The surface this antibody Fv covers on a bacterial 2Fe-2S ferredoxin is made of short helices and the loops beside them. It is rich in acidic side chains, with a lysine and several nonpolar residues among them. All structures and binding outcomes here come from computation, not experiment.

Target sequence: MPKMTFIYPDGKRQEVEAPLGQSILEIARANDVPIEGACDGSLSCSTCHVIVEPGYYELLDPAAEDEEDMLDLAIGVTKTSRLGCQVRMTEGLDGLTVTLSEETADFYKG

Starting design: VH: QVQLVQSGAEVKKPGASVKVSCKAFGYIFTSRKLHWVRQAPGQGLEWVGWINPKSGRTRYAQKFQGRVTMTRDTSISTAYMELSRLRSDDTAVYYCAREGDKPFFPLASWGQGTMVTVSS VL: DIQMTQSPSSVSASVGDRVTIACQASQYISDMVNWYQQRPGKAPQLLIYKASSLQSGVPSRFSGSGSGTDFTLTINSLQPEDFATYYCQQDYTRSDTFGGGTKLEIK

Binder residues are marked HC or LC for the heavy or light chain, and target residues have no prefix. Numbering runs sequentially along each chain. Each step mutates the working design, the best variant so far, and is judged against it.

The first step, HC R57K + LC S30W, comes out ahead in the prediction and becomes the working design. LC S30 only grazes P54, whereas tryptophan spreads over I51, E53 and P54. HC 57 moves from L73 to D69, and HC P103 and HC F104 settle against E58. Surface buried by the broad indole is a plausible benefit, though this step cannot separate the mutations.

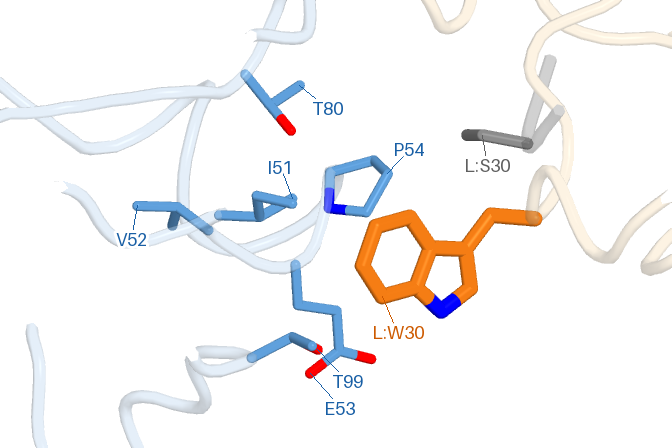
LC S30W is shown near I51, E53 and P54, with the old side chain gray, the new one orange and target residues blue. The close-ups each come from a single predicted structure, whose polar contacts are dashed; the description keeps to bonds found in a majority of the models.

HC P103E + LC R94A comes out behind and is dropped. LC R94 forms salt bridges with E68 and D72, lies along V77, T78 and K79, and hydrogen-bonds to the T78 backbone. Alanine keeps almost none of this. The new HC glutamate rests against E58 as proline does, so like charges may add to the cost.

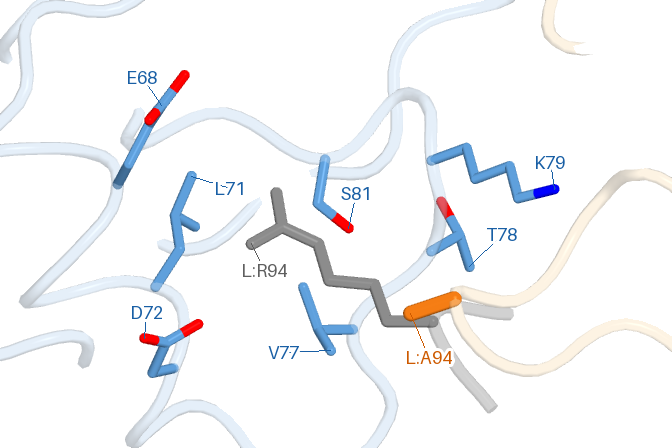
LC R94A is shown with E68, D72, V77, T78 and K79.

With HC S55R + LC Y92G, the design falls far behind. Beforehand, HC S55 lightly brushes E65 and D69, while LC Y92 rests on T78 and bonds backbone to backbone with K79. The variant cannot be placed reliably on the target, so no new contacts are available to explain the result.

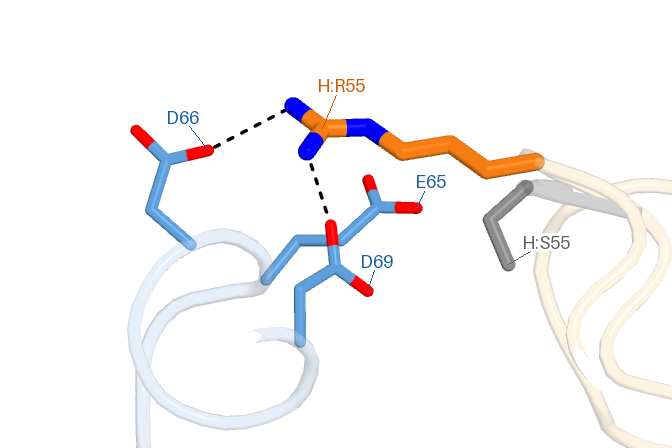
HC S55R is shown beside E65, D66 and D69.

LC D31Y comes out ahead and is kept. The aspartate scarcely reaches P54, but tyrosine lies against it and hydrogen-bonds to the G55 backbone. Aromatic rings pair well with proline, and removing a negative charge near an acidic surface may also help.

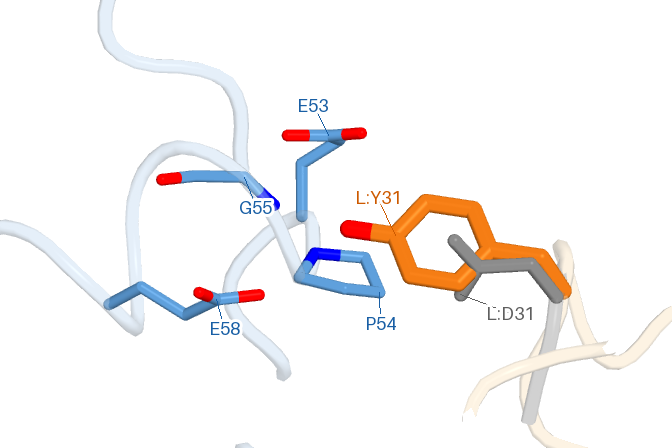
LC D31Y is shown with E53, P54, G55 and E58.

The prediction puts LC R94E + LC D96Q behind. Of the arginine's contacts, glutamate retains only packing on V77, and glutamine gives up the LC D96 salt bridge to K79. The binder also shifts, rearranging its heavy-chain contacts. Repulsion from E68 and D72 may contribute.

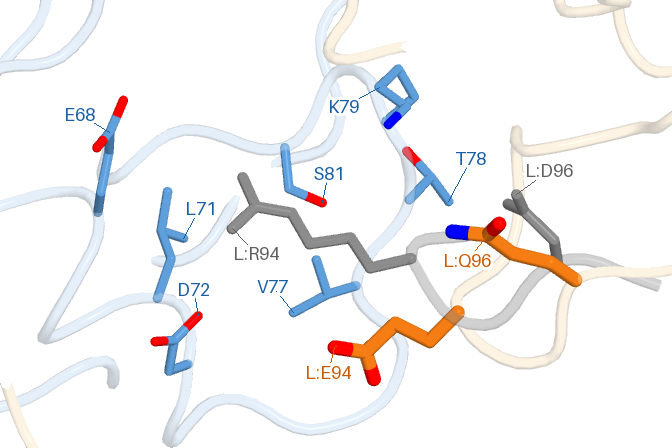
LC R94E + LC D96Q is shown with E68, D72, V77 and K79.

LC R94L, made alone, comes out behind. Leucine preserves packing on V77 and K79 but cannot pair with E68 and D72 or bond to the T78 backbone. This suggests that the arginine's charged tip matters beyond the packing its stem supplies.

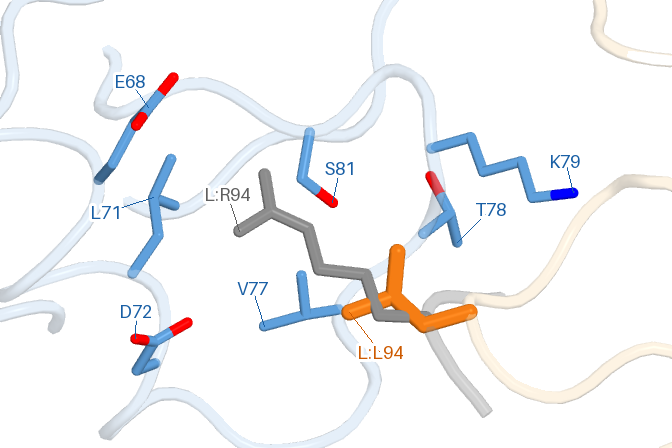
LC R94L is shown among E68, D72, V77, T78 and K79.

LC W30R lands far behind in the prediction. Arginine gains a salt bridge to E53 but surrenders the packing across I51, E53 and P54, and neighbouring LC Y31 loses its bond to G55. An ion pair, which must compete with water, appears a poor substitute for the indole here.

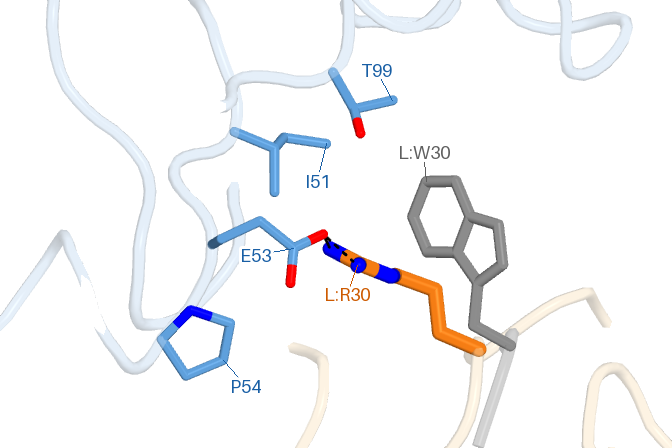
LC W30R is shown near I51, E53 and P54, with the old binder overlaid on the new pose.

HC F104H + LC R94N comes out far behind. HC F104 sits against P54, E58 and T80, whereas histidine merely skims E58. Asparagine loses the LC R94 salt bridges and makes only glancing contact with V77 through K79. The bridge from LC D91 to K79 also disappears. Both mutations probably cost something.

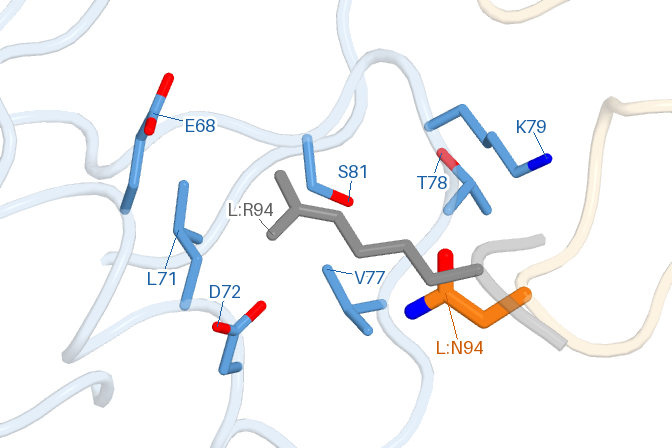
LC R94N is shown with E68, D72, V77, T78 and K79.

HC K57R, a return to the starting residue, comes out ahead and joins the working design. It trades lysine's salt bridge, hydrogen bond and packing at D69 for packing on L73. Meanwhile HC K33 gains a bridge to D72, and HC F104 and LC Y31 gain hydrogen bonds, although LC D96 lets go of K79. The benefit may lie in reaching L73 or in this wider rearrangement. The result also hints that tryptophan carries the first step.

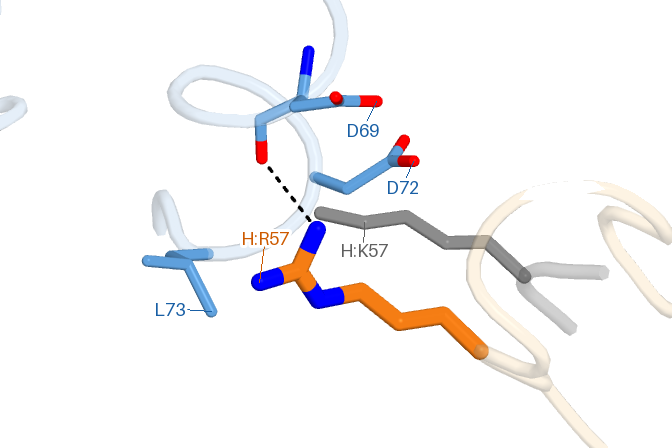
HC K57R is shown beside D69, D72 and L73.

HC F104Y leaves the design behind in the prediction. Phenylalanine now nestles against Y57, E58 and T80 and has a backbone hydrogen bond to K79. Tyrosine hydrogen-bonds to E58 and stays against it but loses the rest, so accommodating the hydroxyl seems to unseat the ring.

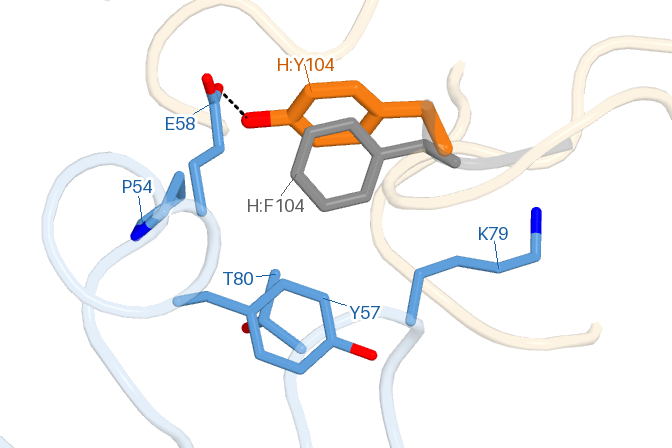
HC F104Y is shown with Y57, E58, K79 and T80.

LC Y31R comes out far behind. In the working design, the tyrosine covers P54 and E58 and hydrogen-bonds to E58 and the backbone of P54 and G55. Arginine finds no lasting contact. A complementary charge apparently cannot replace a ring and hydroxyl that fit.

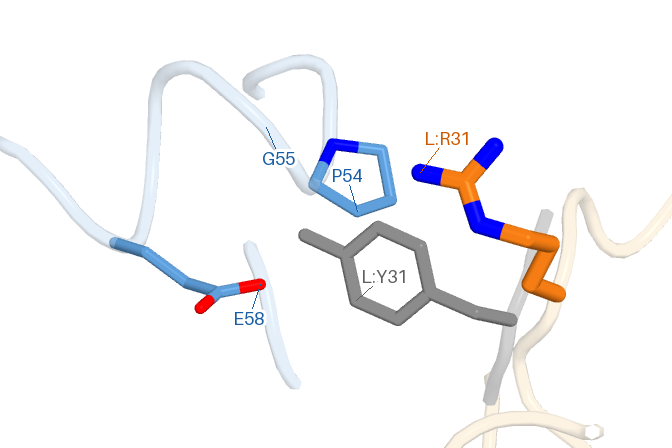
LC Y31R is shown near P54, G55 and E58.

For HC K33L + HC F104P, the prediction places the variant far behind. Leucine abandons the salt bridge to D72, and proline replaces the phenyl ring's packing with a faint touch on K79. Proline also lacks a backbone NH and may reshape the loop. Contacts from HC R57 and LC Y31 are lost too, and the damage cannot be assigned to either mutation.

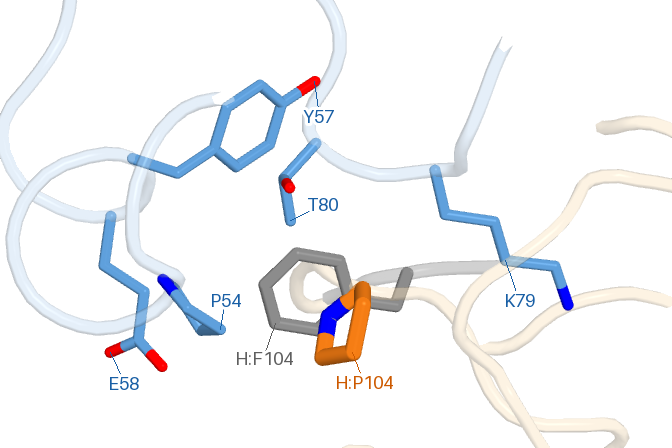
HC F104P is shown among Y57, E58, K79 and T80.

HC R57Y + LC T93E comes out ahead, and both mutations are carried forward. Tyrosine spans D69 and L73, combining the packing that lysine and arginine offer separately. Nearby, HC W50 closes onto D72, and HC R59 bonds to the backbone of D72 and A74. LC 93 stays at the fringe before and after, which makes tyrosine the likelier contributor, though it is not tested alone.

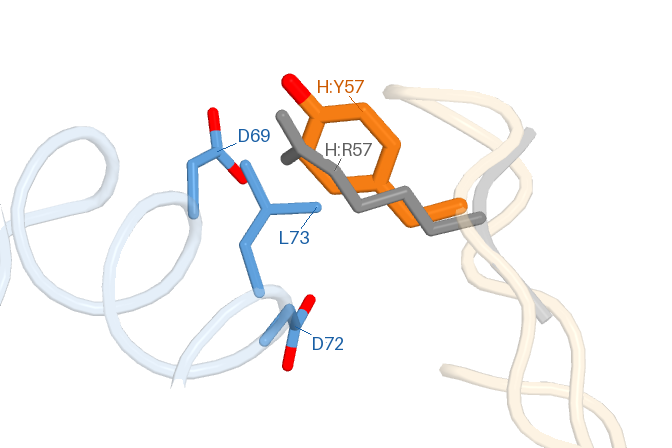
HC R57Y is shown with D69, D72 and L73.

HC N52V + LC D91E falls far behind. Valine cannot reproduce the asparagine's hydrogen bond to D72, while glutamate keeps the LC 91 salt bridge to K79. The missing bond is the visible loss, but the contacts do not fully explain so large a drop.

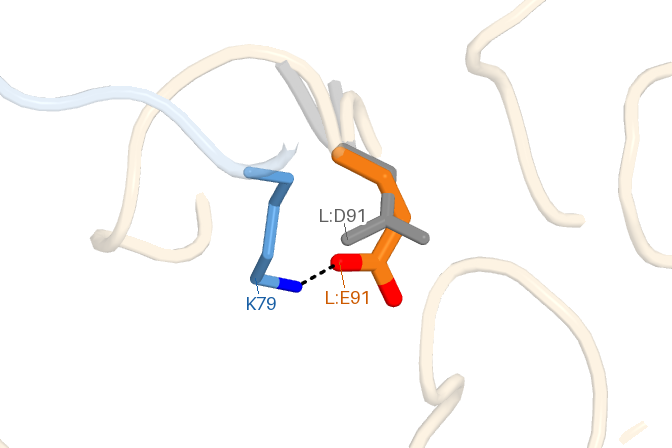
LC D91E is shown beside K79.

The variant HC F104K + LC D91S comes out behind. Lysine leaves the Y57, E58 and T80 patch to pair with E68, and serine holds K79 by a hydrogen bond in place of a salt bridge. New bridges from HC K54 to D69 and LC D96 to K79 apparently do not compensate.

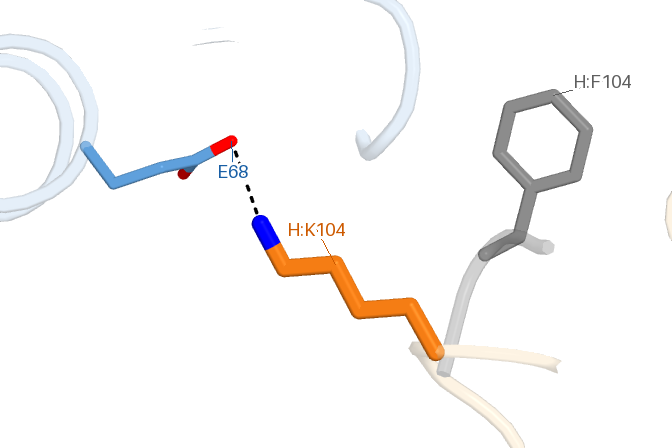
HC F104K is shown near E68, with the old binder overlaid on the new pose.

HC W50K finishes behind in the prediction. Packing on D72 becomes a salt bridge, while HC N52 turns from D72 toward E65 and D69, and HC F104 loses its bond to K79. With HC K33 and LC R94 already pairing with D72, more charge may be worth less than the ring's cover.

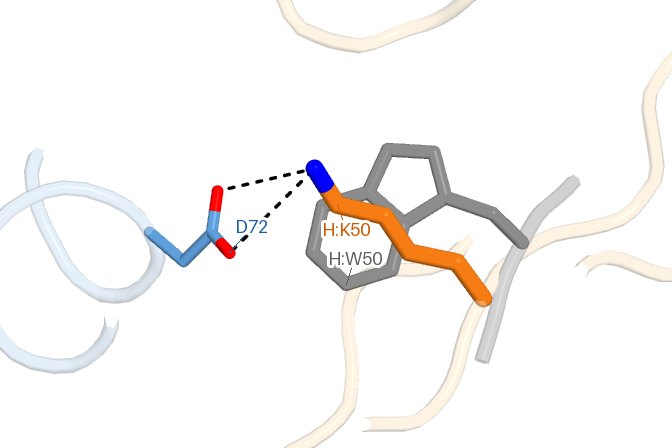
HC W50K is shown beside D72.

HC F104L comes out behind. Leucine still meets Y57 but no longer packs against E58 and T80 or bonds to K79. Hydrophobicity alone seems insufficient without the phenyl ring's reach and flat shape.

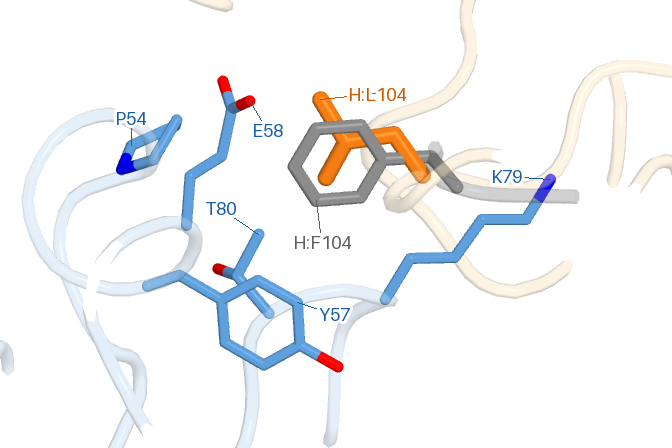
HC F104L is shown with Y57, E58, K79 and T80.

The best design overall carries HC R57Y + LC S30W + LC D31Y + LC T93E. It comes out far ahead of the start in the prediction, with a confidently modelled interface.

Final design: VH: QVQLVQSGAEVKKPGASVKVSCKAFGYIFTSRKLHWVRQAPGQGLEWVGWINPKSGYTRYAQKFQGRVTMTRDTSISTAYMELSRLRSDDTAVYYCAREGDKPFFPLASWGQGTMVTVSS VL: DIQMTQSPSSVSASVGDRVTIACQASQYIWYMVNWYQQRPGKAPQLLIYKASSLQSGVPSRFSGSGSGTDFTLTINSLQPEDFATYYCQQDYERSDTFGGGTKLEIK

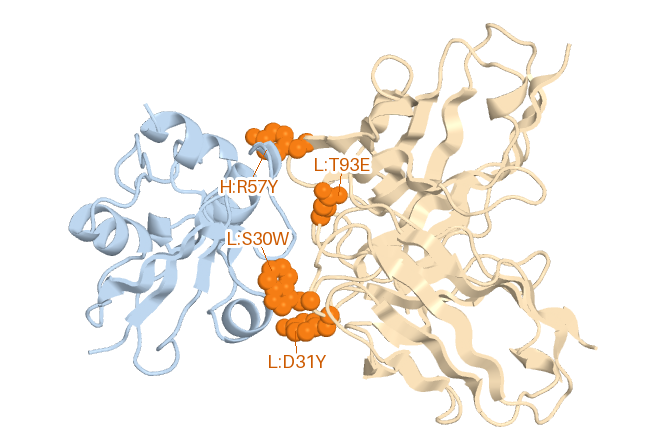
The final complex is shown with the target pale blue, the binder pale orange and side chains that differ from the start as orange spheres.

Against this target, the predictions favor aromatic packing combined with well-placed charges. The patch around P54 prefers tryptophan at LC 30 and tyrosine at LC 31. The surface formed by Y57, E58 and T80 prefers phenylalanine at HC 104 to tyrosine or leucine, and D69 and L73 accommodate tyrosine at HC 57. The acidic pair E68 and D72 favors arginine at LC 94, with D72 also met by the charge of HC K33, the ring of HC W50 and the amide of HC N52. In the best model, LC D91 and LC Y92 hold the T78 and K79 loop, although their roles are tested only in paired mutations.

The predictions argue against exchanging fitted rings for lysine or arginine merely because the target is acidic, and against removing or reversing the charge at LC 94. They favor keeping close packing intact, even when a replacement offers a new salt bridge or hydrogen bond.